Minibinder variants against a pyridoxamine 5'-phosphate oxidase N-terminal domain-containing protein

Target sequence: MAESKNEIVENTIENLHETVHTIILSTITEAGEVDTSYSPYFFDGNDYYILISDLAPHGQNIKANPKISFLIIDDECNTKNIYARRRLSFHATTAIIARDSELFDTVIDRLAKRVSKMVYMLAEMKDFNLYKISPTVGRLVLGFGKTYIVDHLNNLITPVDEDYVANQKSEQMSKQ

Starting binder, 78 residues: NDPPNESGISESELIALYLDALIAALASGYLTVAKTYEFFDAFFRALGQSGEFDGDAARAQRRERPDLAARVERVLAQ

The site on this pyridoxamine 5'-phosphate oxidase N-terminal domain-containing protein combines a loop around Leu55 with a helix and loop running from Lys117 to Asp127, where Met118, Met121 and Met125 lie among charged residues. The starting binder covers it with two helices and their adjoining loops. Binder Tyr18, Ala21, Leu22, Ala25, Tyr30, Leu31 and Phe39 gather around target Leu55, while binder Leu14, Phe43, Leu47 and Ser50 meet the methionines. Tyr18 also reaches target Met125 and hydrogen-bonds to Asp127. All structures and binding outcomes here are computed predictions, and none has been measured.

Each step makes one swap in the reference, the best binder so far, which at first is the starting design.

Step 1 changes leucine 22 to lysine in the first helix, where the leucine rests against target Leu55. The variant is predicted to bind worse and is set aside. It cannot be placed reliably on the target, so its contacts are unknown, but a charged side chain is probably a poor partner for Leu55.

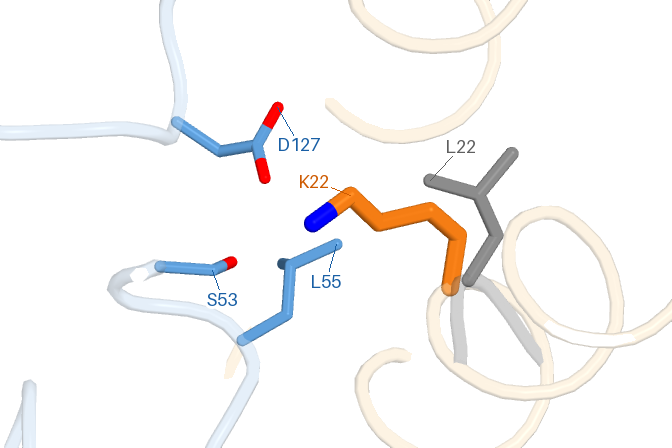
Leucine 22 to lysine, laid onto the reference pose near target Ser53, Leu55 and Asp127, with the old side chain gray, the new one orange and target residues blue. Each close-up shows one of several predicted models, with close polar atoms joined by dashes; the description keeps to bonds found in a majority of the models.

Step 2 swaps glutamate 52 to aspartate, shortening an acid that touches target Lys117 from the loop after the second helix. Predicted binding is about the same, and the reference keeps glutamate. Aspartate still reaches Lys117, which suggests that either length serves in this arrangement.

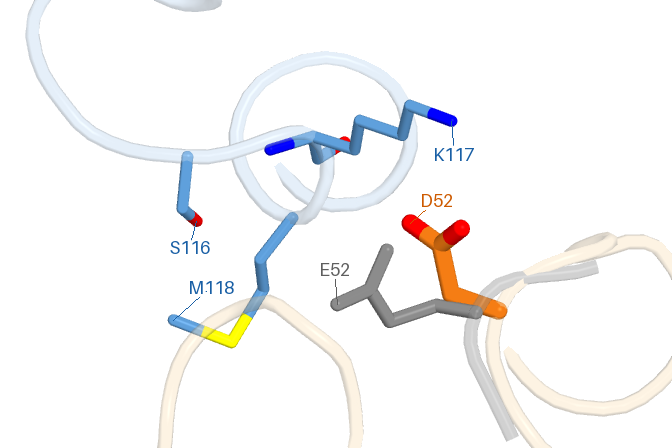
Glutamate 52 to aspartate, with target Ser116, Lys117 and Met118.

In step 3 the swap is glutamate 6 to glutamine, in the binder's N-terminal loop, where the glutamate only grazes target Val115 and Ser116. The prediction hardly moves, so Glu6 stays. Glutamine has no lasting contact with the target, and binder Leu14 loses touch with target Met121. Neither change appears to matter much in this design.

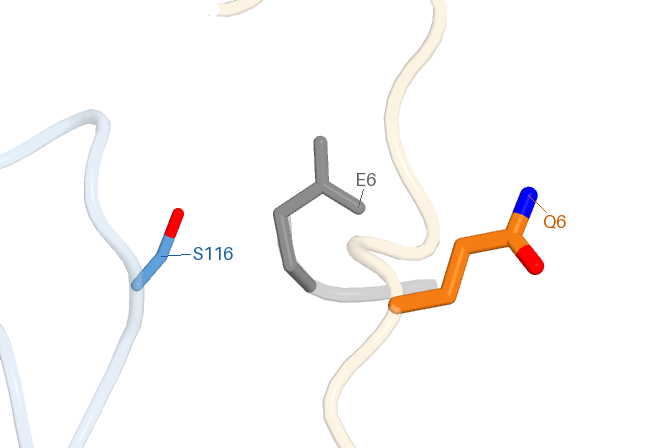
Glutamate 6 to glutamine, with target Ser116.

Step 4 takes alanine 21 to glycine, removing a methyl group on the first helix that meets target Leu55. This variant is predicted to bind about as well as the reference and is not adopted. Glycine gives up that contact, but binder Tyr30 gains a hydrogen bond to the backbone of target Asp54, and binder Phe43 reaches target Met121. These gains may offset the loss.

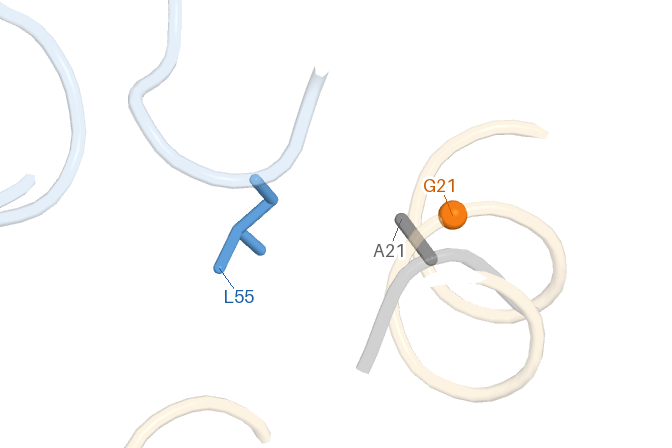
Alanine 21 to glycine, with target Leu55.

Step 5 changes leucine 31 to lysine in the loop between the first two helices, another point of contact with target Leu55. Binding is predicted to be worse, and the leucine is retained. No dependable pose emerges. As at position 22, the likely problem is a charge introduced into the nonpolar cluster around Leu55.

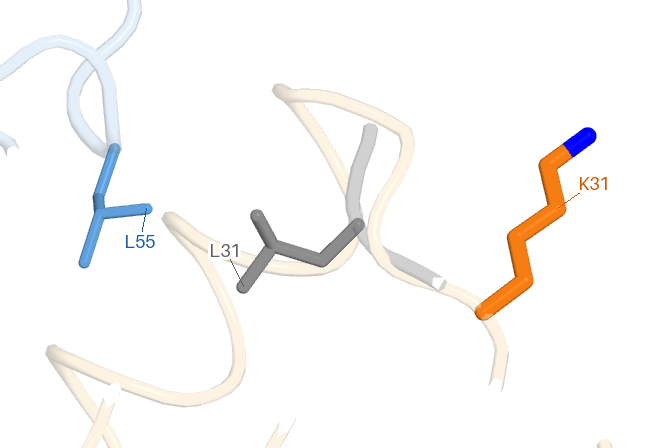
Leucine 31 to lysine, laid onto the reference pose beside target Leu55.

Step 6 swaps alanine 46 to tryptophan on the second helix, where the alanine lightly brushes target Met121 and Met125. The result is worse predicted binding, so the reference stands. The variant's placement is uncertain. Although methionines often pair well with aromatic rings, there may be too little room here for one so large.

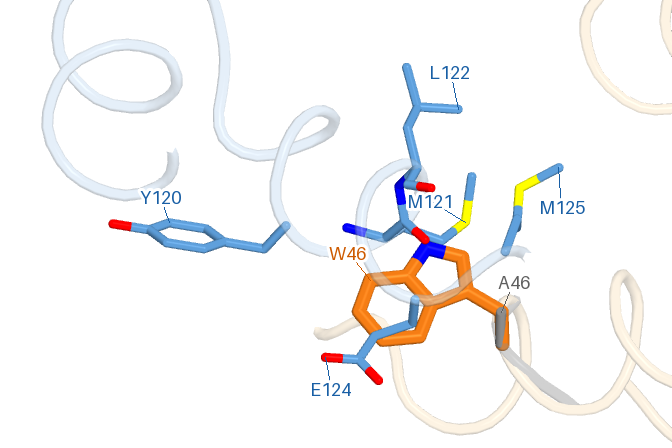
Alanine 46 to tryptophan, laid onto the reference pose near target Tyr120, Met121, Leu122, Glu124 and Met125.

Step 7 turns phenylalanine 39 to valine. From the second helix, the phenylalanine ring touches target Leu55, Lys126 and Asp127. The valine variant is predicted to bind worse and is dropped. It has no well-defined position on the target, but a short, branched side chain probably cannot span the two parts of the site as the ring does. Valine is also less suited to helices.

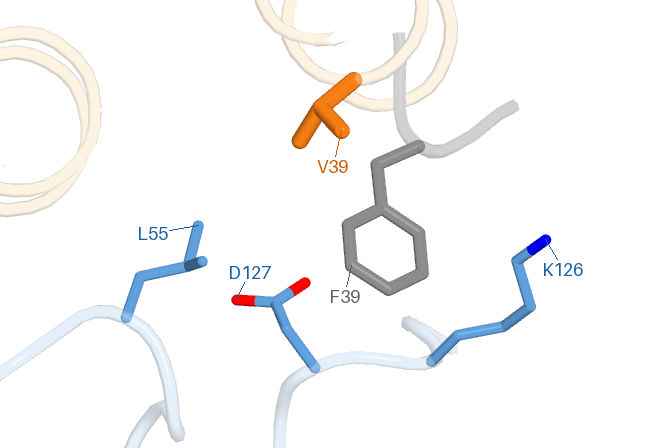
Phenylalanine 39 to valine, with target Leu55, Lys126 and Asp127.

Step 8 changes serine 7 to aspartate in the N-terminal loop, where the serine has no consistent target contact. The variant is predicted to bind better and becomes the reference. Aspartate has no consistent partner in this structure either, so the contacts do not explain the gain.

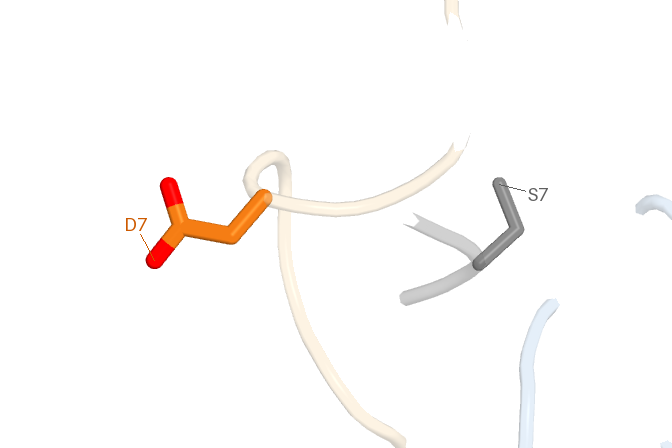
Serine 7 to aspartate, with the earlier binder laid onto the new pose and no target residue close enough to draw.

In step 9 the swap is tyrosine 30 to histidine. The tyrosine sits in the loop after the first helix and lies against target Asp54, Leu55 and Gln60. Predicted binding is far worse, and Tyr30 stays. The variant cannot be positioned with confidence. Histidine's smaller, more polar ring plausibly fails to cover this edge of the site.

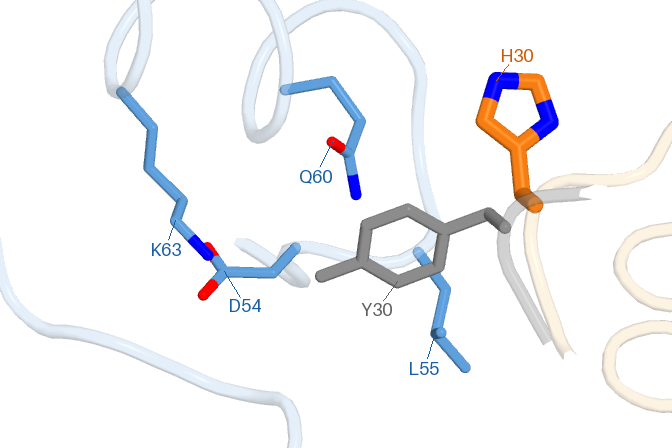
Tyrosine 30 to histidine, with target Asp54, Leu55, Gln60 and Lys63.

Step 10 takes alanine 42 to serine on the second helix, where the alanine only just reaches target Met125. This design is predicted to bind far better and is the new reference. Serine sits against target Lys126 and hydrogen-bonds to its backbone. Binder Glu38 also comes into contact with Lys126, while binder Ile9 leaves target Met118. The small hydroxyl probably helps by anchoring the helix to the target loop without crowding it.

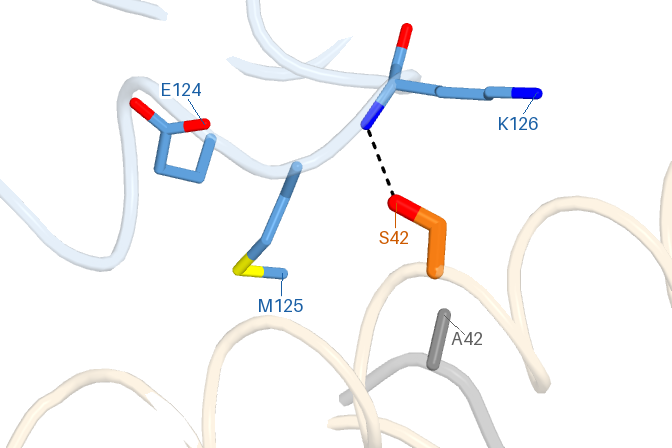
Alanine 42 to serine, with target Glu124, Met125 and Lys126.

Step 11 swaps proline 3 to serine near the binder's N terminus, where the proline makes no regular contact with the target. Better binding is predicted, and the swap is carried forward. Serine finds no regular partner either, but binder Phe53 now rests on target Met118. Removing a rigid proline may let the loops settle differently, though any such link is indirect.

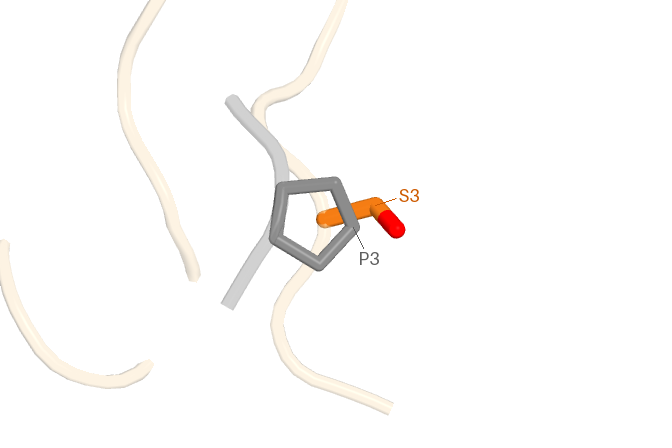
Proline 3 to serine, with no target residue near enough to show.

Step 12 changes glycine 8 to aspartate, another N-terminal loop position without a stable target contact. The variant is predicted to bind far worse and is discarded. Aspartate gains no partner, and three contacts present in the reference disappear: the salt bridge from binder Glu6 to target Lys117, the hydrogen bond from binder Asp7 to target Ser116, and the contact of binder Glu52 with target Met118. Glycine may permit a bend that positions its neighbors, or a third consecutive acid may repel them.

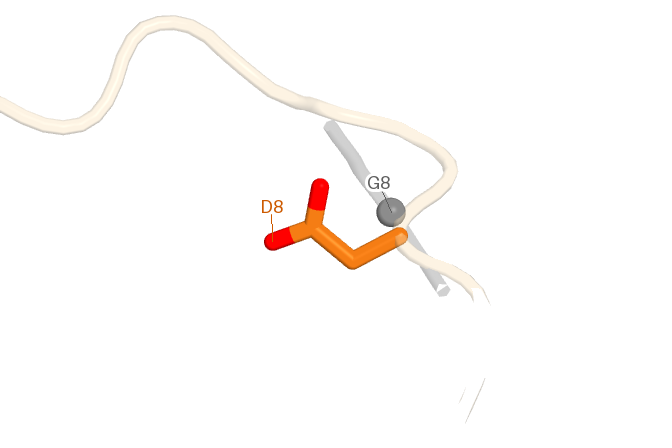
Glycine 8 to aspartate, with no target residue within drawing range.

Step 13 repeats glutamate 52 to aspartate, now in a reference where the glutamate lies against target Met118. This time predicted binding is far worse, so glutamate remains. Aspartate loses hold of the target, binder Phe53 leaves Met118, and binder Glu6 loses its salt bridge to target Lys117. The extra methylene, dispensable in step 2, seems to matter once the loops adopt this arrangement. A swap tolerated in one design can be costly in a close relative.

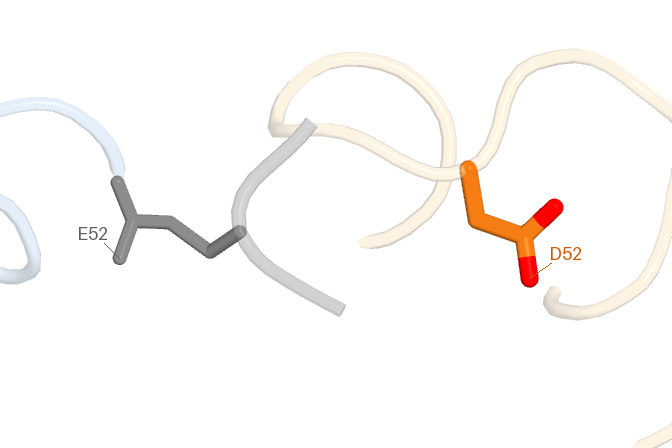
Glutamate 52 to aspartate, with the earlier binder laid onto the new pose and no target residue close enough to draw.

Step 14 turns phenylalanine 53 to threonine in the same loop, where the ring touches target Met118. The prediction is for far worse binding, and the swap is not kept. Threonine makes no persistent target contact. Binder Glu6, Ala46 and Glu52 also lose their respective links to target Lys117, Glu124 and Met118. The ring probably both covers the methionine and supports the surrounding contacts, which a small polar residue would struggle to do.

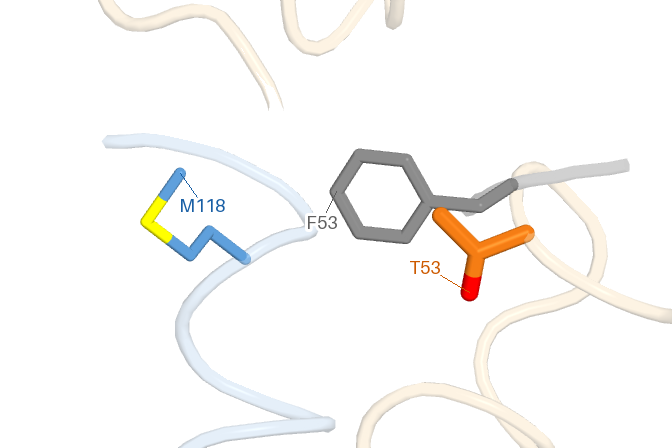
Phenylalanine 53 to threonine, with target Met118.

Step 15 changes serine 28 to arginine at the end of the first helix, where the serine has no settled target contact. The variant is predicted to bind better and becomes the reference. Arginine itself only skims target Leu55. However, binder Ala25 and Tyr30 regain contact with Leu55, and Tyr30 trades target Asp54 for Pro57. The benefit may come from this reseating of its neighbors.

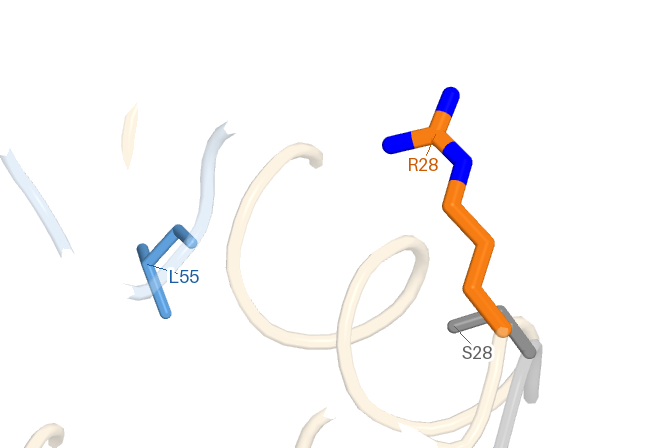
Serine 28 to arginine, with target Leu55.

The best design overall carries proline 3 to serine, serine 7 to aspartate, serine 28 to arginine and alanine 42 to serine. It is predicted to bind far better than the start, and its interface is modelled with confidence.

Final sequence: NDSPNEDGISESELIALYLDALIAALARGYLTVAKTYEFFDSFFRALGQSGEFDGDAARAQRRERPDLAARVERVLAQ

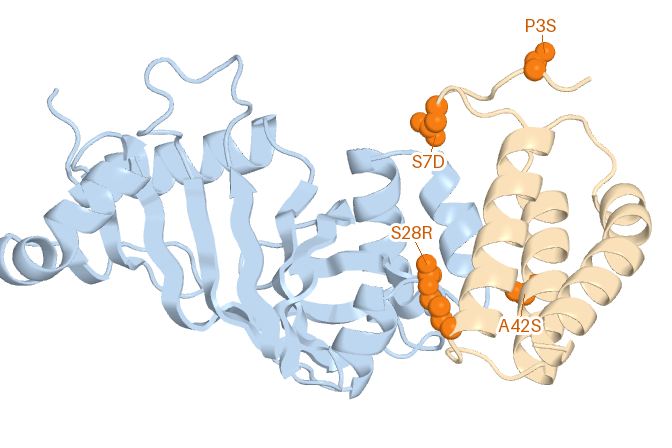
The whole final complex, with the target pale blue, the binder pale orange and the side chains that differ from the start as orange spheres.

The predictions favor a binder that surrounds target Leu55 with nonpolar and aromatic side chains: leucines at 22 and 31, tyrosine at 30 and phenylalanine at 39. Binder Tyr18 links that cluster to target Asp127, and binder Leu14, Phe43 and Leu47 cover target Met121, though these four positions are untested. At position 42, a small hydroxyl that reaches the backbone of target Lys126 is strongly favored, and in the final model binder Glu38 forms a salt bridge with the same lysine.

Around target Ser116, Lys117 and Met118, the favored arrangement has acids at binder positions 6 and 7, glycine at 8, the longer acid at 52 and an aromatic ring at 53. Binder Ser3 and Arg28 appear to help indirectly. The predictions argue against lysine at 22 or 31, smaller side chains at 30, 39 or 53, tryptophan's bulk at 46, aspartate at 8, and shortening Glu52 once it rests on target Met118.